User: A phenylalanine on one helix of the target, a STAS/SEC14 domain-containing protein, meets two helices of this 63-residue minibinder.

Target: MGEHGTYSVLLEGELLNINLSGMFNDLATNSLCQLIEAQIESLNGQRFFILLNCIDYQGSTPEAHDISNQHALWLKQQNCVASAIVYKQNFYFNIAKSQQPALSKSKKRKEFFNMQAAKGWLVSLF

Starting binder: HLTDLDRIYYYYVDQLRKIKEKDDANGTEEDKEELKTDVRQAISFMEENGKKDVSLLKELLKN

The two are predicted to dock like this:
């Protein structure tokens, strides 16, 4: 009925920690994107890194994907040094690559199957 | 009226069909086998989340 999916967004210094859980609809996705945008804008152009935890993420409706894709275009214009994305299952990664092949070729984005490896990689780039 | 689970299912079906069409046209055998692995993972994911009928995904495993 209302928002589906739950999330948290926490900015710790230069690291933007994002956690997703459940199935996302357009309402929840729009709220998430607005919160992410507000956090990034609070940095006033300072660089940042993203750690995106999708371990408990269970998919998005087509409308939610449309919102995420537009948010990704906005994010491309921001001062993001690197993004680490953690998935439970590989097929999400392959679908995302087919939708946005230019992003999949970026050295600024890397996919992982555990949080410690993802955070270790981001820290190595500080 | 479709549930959110059904809408997610049809989205994955559509996206995996597009990848299969690309692989069938221009893919290596490794690309085709990777697609089948992805489809099997998607089937398992949908069944874990309560989707009873995954026949559209199973069609993508056919040659």

How do they fit together?

Reply: The binder's first helix runs from target Met23 toward Ile95, and its second flanks target Phe91 and Asn94. All structures here are computed, so every binding effect is a prediction, not a measurement. Each design substitutes binder residues in the reference, the best design so far, and is compared with it.

User: Is the interaction likely to be reinforced by tryptophan in place of Asp38 and glutamine in place of Glu48?

Reply: No, likely undermined. Asp38 touches target Phe91 and hydrogen-bonds to target Asn94, while Glu48 only grazes target Gln89. Tryptophan may be too bulky, though its placement is uncertain.

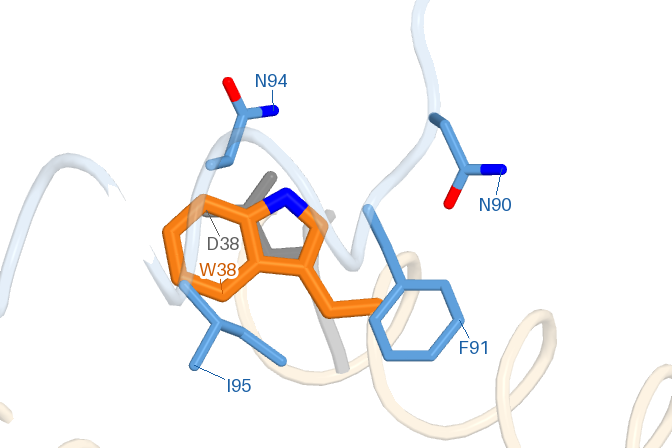
Tryptophan in place of Asp38 near target Phe91 and Asn94, with the old side chain gray, the new orange and the target's residues blue. Each close-up shows one of several predicted models, with close polar atoms joined by dashes; some don't hold up in repeat predictions, and the text doesn't count them.

User: Briefly: valine in place of Leu5, arginine in place of Asp38, and binding?

Reply: They greatly impair predicted binding. No reliable pose emerges, but valine may fall short of target Met23, which Leu5 touches, and arginine may disrupt the bond to target Asn94.

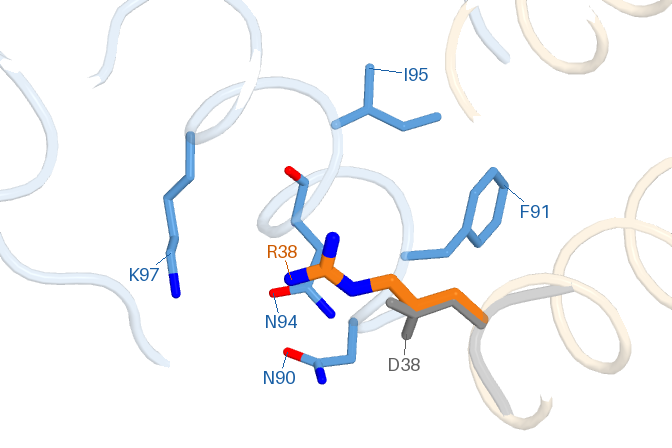
Arginine in place of Asp38, overlaid on the reference pose near target Phe91 and Asn94.

User: Should I expect a boost from alanine in place of Ile8, arginine in place of Tyr11 and proline in place of Leu16?

Reply: No, expect a steep decline. The original residues cover target Met23, Pro62 and Ile95, respectively. The new contacts are uncertain, but nonpolar packing probably suffers, and proline tends to break helices.

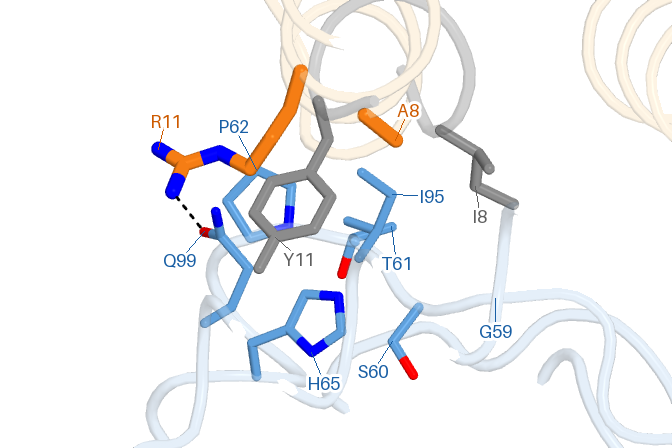
Arginine in place of Tyr11 and alanine in place of Ile8, near target Gly59 and Pro62.

User: Suppose I introduce tyrosine in place of both Gln15 and Ala42. What happens to binding?

Reply: Predicted binding decreases. Gln15 rests on target Ile95, and Ala42 on target Phe91. The rings may crowd these spots, although the model gives no dependable arrangement.

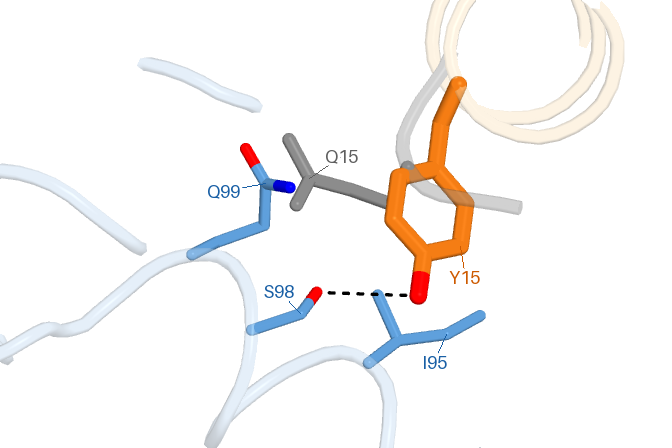
Tyrosine in place of Gln15, near target Ile95 and Ser98.

User: Comment on whether tyrosine in place of Asp38 and leucine in place of Gln41 favour binding.

Reply: They are predicted to disfavour it. Gln41 hydrogen-bonds to the target backbone at Asn90 and Phe91, which leucine's side chain cannot do. Asp38's bond may go too, but the pose is unresolved.

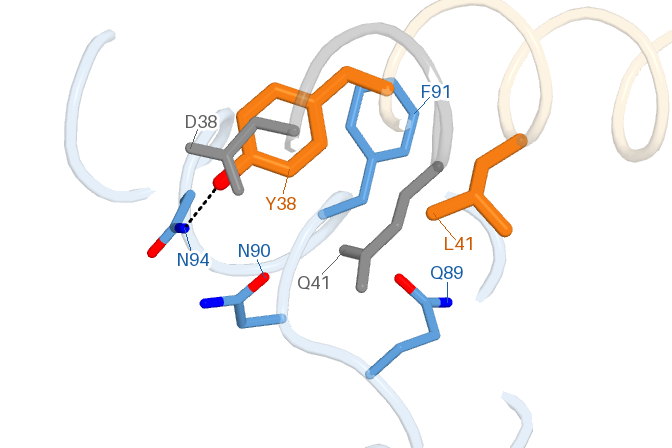
Tyrosine in place of Asp38 and leucine in place of Gln41, near target Asn90 and Phe91.

User: Is the interaction likely to be reinforced by histidine in place of both Tyr11 and Leu16, plus leucine in place of Glu34?

Reply: No, likely undermined. Tyr11 and Glu34 hydrogen-bond to target Gln99 and Asn94, respectively, and Leu16 covers target Ile95. All are at risk, though the replacements cannot be placed reliably.

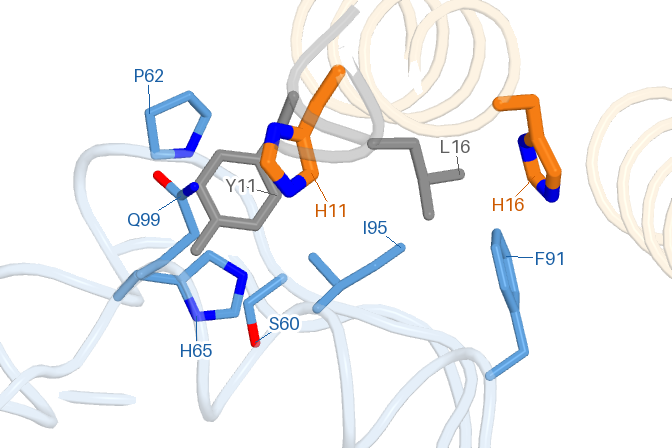
Histidine in place of Tyr11 and Leu16, near target Pro62 and Ile95.

User: Briefly: glutamate in place of Ile19, tyrosine in place of Glu34, and binding?

Reply: They impair modelled binding. Ile19 touches target Ser98, and Glu34 bonds to target Asn94. The new geometry is unclear, but partly burying a charge or disturbing that bond could be costly.

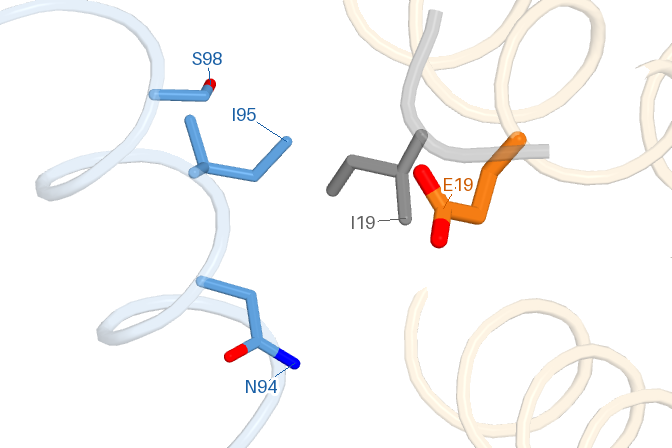
Glutamate in place of Ile19, near target Ile95 and Ser98.

User: Should I expect a boost from asparagine in place of Ile8 and tyrosine in place of Phe45?

Reply: No, expect a large decline. Ile8 lies against target Met23, Gly59 and Ser60, and Phe45 against target Gln58, Phe91 and Tyr92. Added polar groups may lack partners there, though no trustworthy pose shows this.

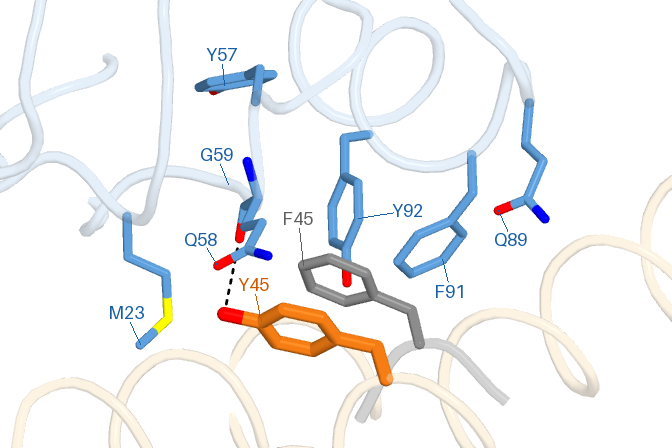
Tyrosine in place of Phe45, near target Gln58, Phe91 and Tyr92.

User: What happens with tryptophan in place of Ile8 and leucine in place of Gln15?

Reply: Predicted binding decreases sharply, leaving the pose in doubt. Ile8 sits against the target loop at Gly59, where tryptophan may not fit. Leucine's effect beside target Ile95 cannot be separated out.

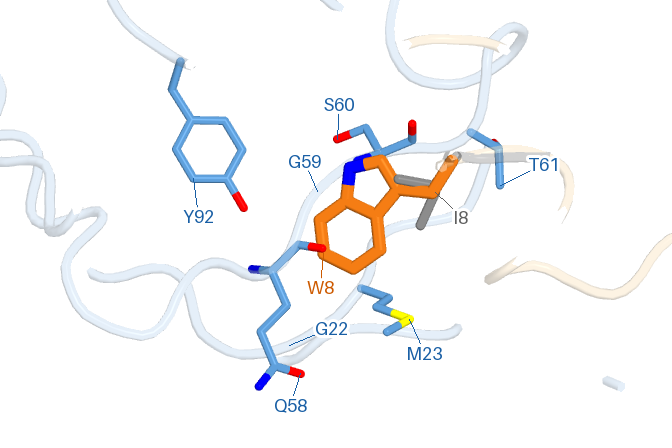
Tryptophan in place of Ile8, overlaid on the reference pose near target Met23 and Gly59.

User: Comment on whether lysine in place of Ile8 and threonine in place of Asp38 favour binding.

Reply: They strongly disfavour predicted binding. Neither is placed with certainty, but lysine could bury a charge beside target Met23, and threonine may not reach target Asn94.

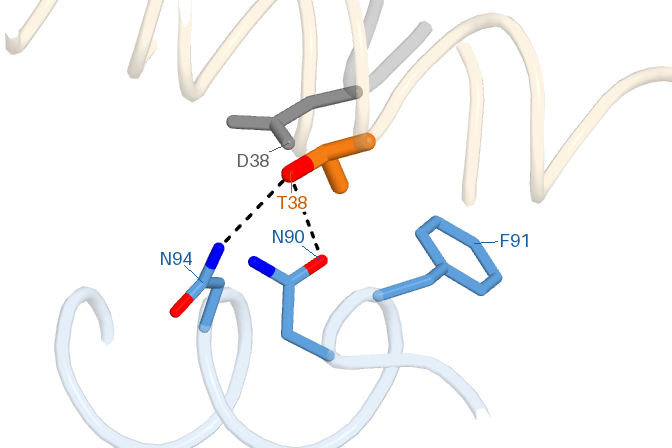
Threonine in place of Asp38, near target Phe91 and Asn94.

User: Is the interaction likely to be reinforced by phenylalanine in place of both Tyr11 and Tyr12?

Reply: No, likely undermined. Tyr11 hydrogen-bonds to target Gln99, while Tyr12 nestles among target Phe91, Tyr92 and Ile95. Losing Tyr11's hydroxyl is a plausible cause, though the new contacts are unknown.

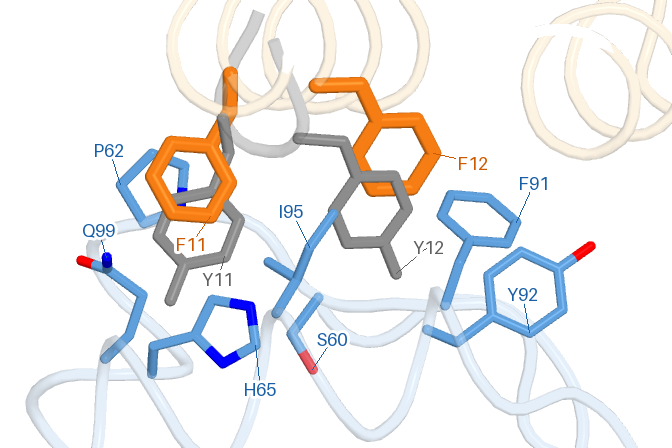
Phenylalanine in place of Tyr11 and Tyr12, near target Phe91 and Gln99.

User: Briefly: glutamine in place of Asp4, serine in place of Leu5, phenylalanine in place of Asn49, and binding?

Reply: They severely impair computed binding. Asp4 bonds to target His4, Asn49 bonds to target Gln58, and Leu5 and Asn49 touch target Met23. That cluster may unravel, but no clear pose emerges.

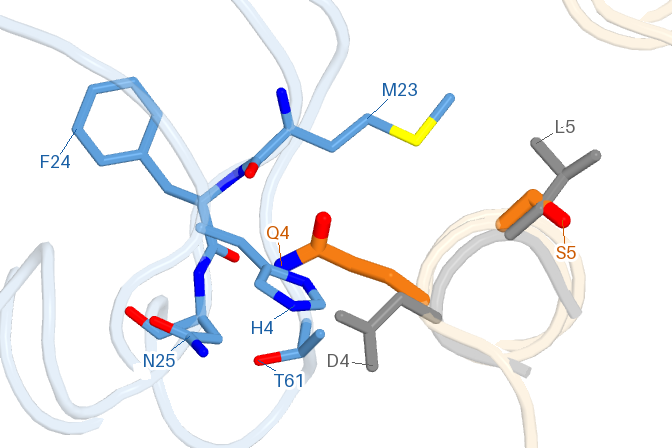
Glutamine in place of Asp4 and serine in place of Leu5, overlaid on the reference pose near target His4 and Met23.

User: Should I expect a boost from glycine in place of both Arg7 and Ile8, plus lysine in place of Glu34?

Reply: No, expect a large decline, so the start remains the reference. The pose is uncertain, but glycine can neither keep Arg7's salt bridge to target Glu63 nor fill Ile8's space, and it tends to loosen helices.

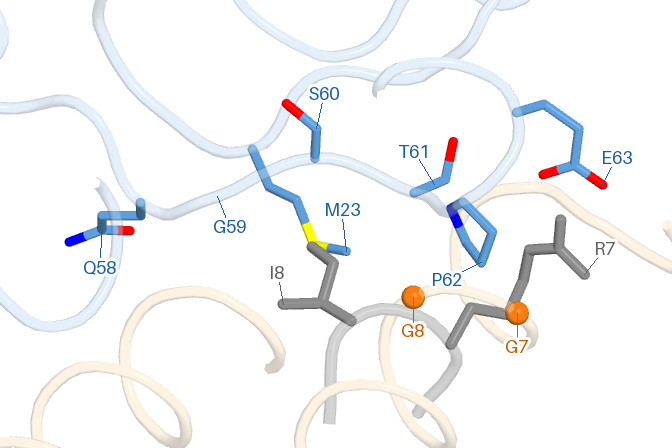
Glycine in place of Arg7 and Ile8, near target Met23 and Glu63.

User: Suppose I introduce lysine in place of Arg7, phenylalanine in place of Tyr12 and methionine in place of Ile19. What happens?

Reply: Predicted binding increases, and this becomes the reference. Lys7 keeps the salt bridge to target Glu63 and adds contact with target Pro62. Phe12 retains tyrosine's partners, while flexible Met19 reaches target Asn94 and Ile95 as well as Ser98. Binder Tyr11 also gains target Ile95, although binder Asn49 loses its bond to target Gln58. Broader packing may explain the gain, but no substitution earns sole credit.

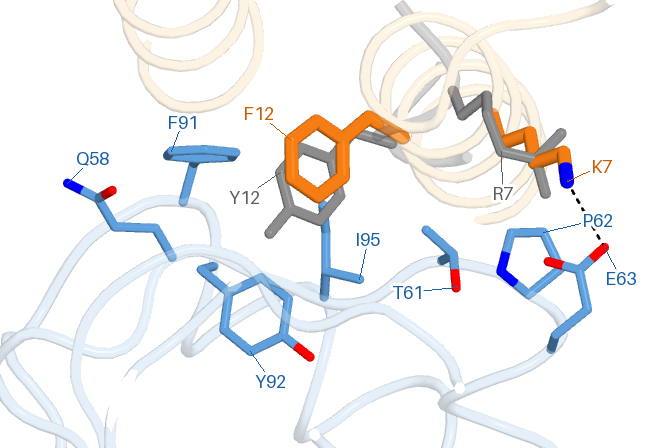
Phenylalanine in place of Tyr12 and lysine in place of Arg7, near target Phe91 and Glu63.

User: Comment on whether isoleucine in place of Phe12 and valine in place of Phe45 favour binding.

Reply: They strongly favour predicted binding, and both enter the reference. Ile12 keeps target Phe91 but loses Tyr92 and Ile95; Val45 keeps target Gln58 and Phe91 but loses Met23. These shrinking contacts do not explain the gain, though smaller side chains might relieve crowding.

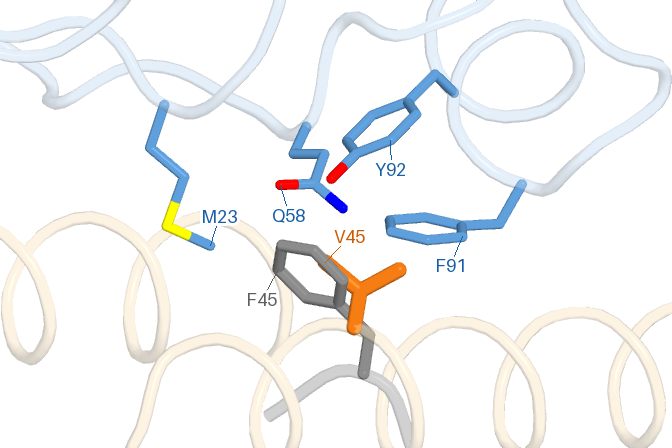
Valine in place of Phe45, near target Gln58 and Phe91.

User: Is the interaction likely to be reinforced by methionine in place of Asp4, leucine in place of Ala42 and serine in place of Val45?

Reply: No, likely greatly undermined. Met4 trades a hydrogen bond to target Asn25 for packing, Leu42 extends to target Tyr92, and Ser45 bonds to that tyrosine but abandons target Gln58 and Phe91. Other contacts with target Asn94 and Ile95 disappear, suggesting a poorer fit along that helix.

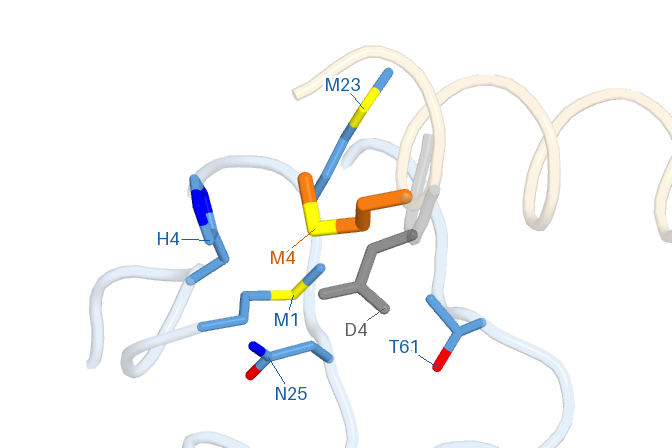
Methionine in place of Asp4, near target His4, Met23 and Asn25.

User: Briefly: leucine in place of Asp4, phenylalanine in place of Ile12, and binding?

Reply: They improve predicted binding, giving a new reference. Leu4 lies against target His4 and Asn25 without aspartate's hydrogen bond, and Phe12 regains target Ile95. Binder Leu16 shifts from target Ile95 to Phe91, which binder Val45 leaves. Better nonpolar coverage may help, but the two effects cannot be separated.

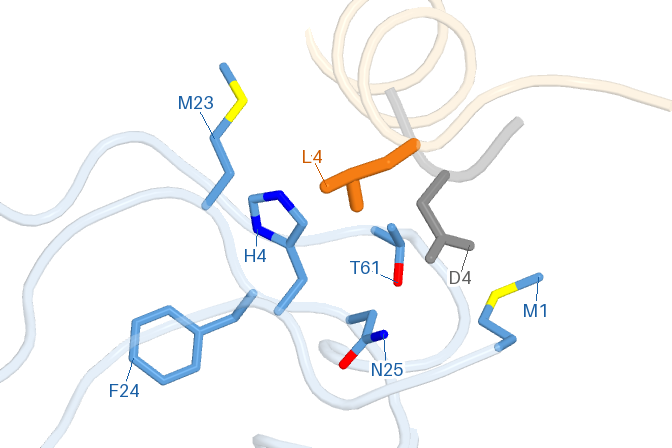
Leucine in place of Asp4, near target His4 and Asn25.

User: Should I expect a boost from phenylalanine in place of Tyr11, glutamate in place of Gln41 and alanine in place of Asn49?

Reply: No, expect a decline. Phe11 touches target Gln99 but cannot hydrogen-bond to it, and Ala49 scarcely reaches target Met23. Either loss could matter. Glu41 preserves glutamine's contacts, though it brings a charge beside target Phe91.

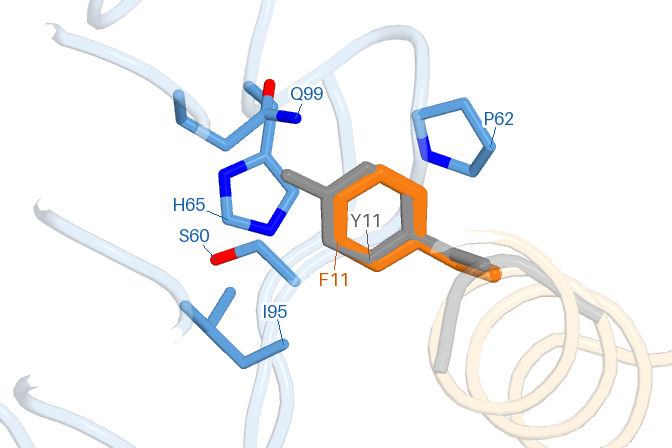
Phenylalanine in place of Tyr11, near target Pro62, His65 and Gln99.

User: What happens with isoleucine in place of Leu16 and leucine in place of Asp38?

Reply: Predicted binding decreases. Both positions lose target Phe91, with Ile16 only brushing target Ile95 and Leu38 target Asn94. The hydrogen bonds from binder Asp38 and Glu34 to that asparagine vanish, suggesting it needs polar partners.

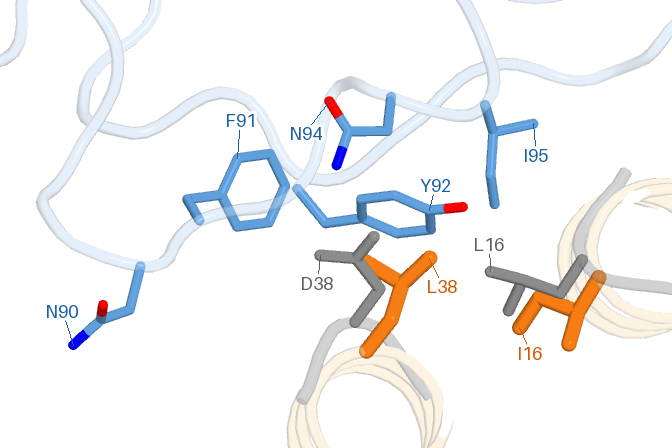
Leucine in place of Asp38 and isoleucine in place of Leu16, near target Phe91, Asn94 and Ile95.

User: Which design comes out best?

Reply: The one with leucine in place of Asp4, lysine in place of Arg7, phenylalanine in place of Tyr12, methionine in place of Ile19 and valine in place of Phe45. It is predicted to bind far better than the start, with a confidently modelled interface.

Its sequence: HLTLLDKIYYYFVDQLRKMKEKDDANGTEEDKEELKTDVRQAISVMEENGKKDVSLLKELLKN

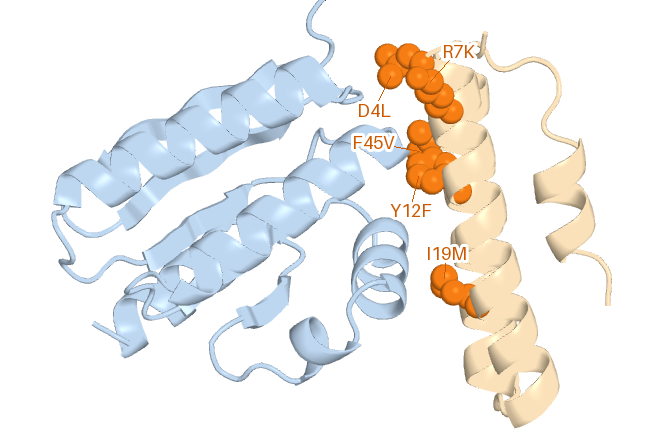
The final complex, with the target pale blue, the binder pale orange and side chains that differ from the start as orange spheres.

User: What does this target want from a binder?

Reply: The predictions favour nonpolar packing edged by polar contacts, though substitutions come in groups, so individual preferences are inferences. Binder Phe12, Leu16 and small Ala42 surround target Phe91. Binder Leu5 and Ile8 cover target Met23, with Leu4 and Met19 extending the packing at either end. Position 45 appears to suit a modest nonpolar side chain.

The favoured polar pairings, binder first, are positively charged Lys7 with Glu63, Tyr11 with Gln99, Glu34 and short Asp38 with Asn94, and Gln41 with the backbone of Phe91.

Avoid replacing binder Ile8, Tyr11 or Asp38, since every design that does so has weaker predicted binding, by a wide margin whenever Ile8 changes. The predictions also discourage bulk at binder position 42, and glycine or proline within the first helix.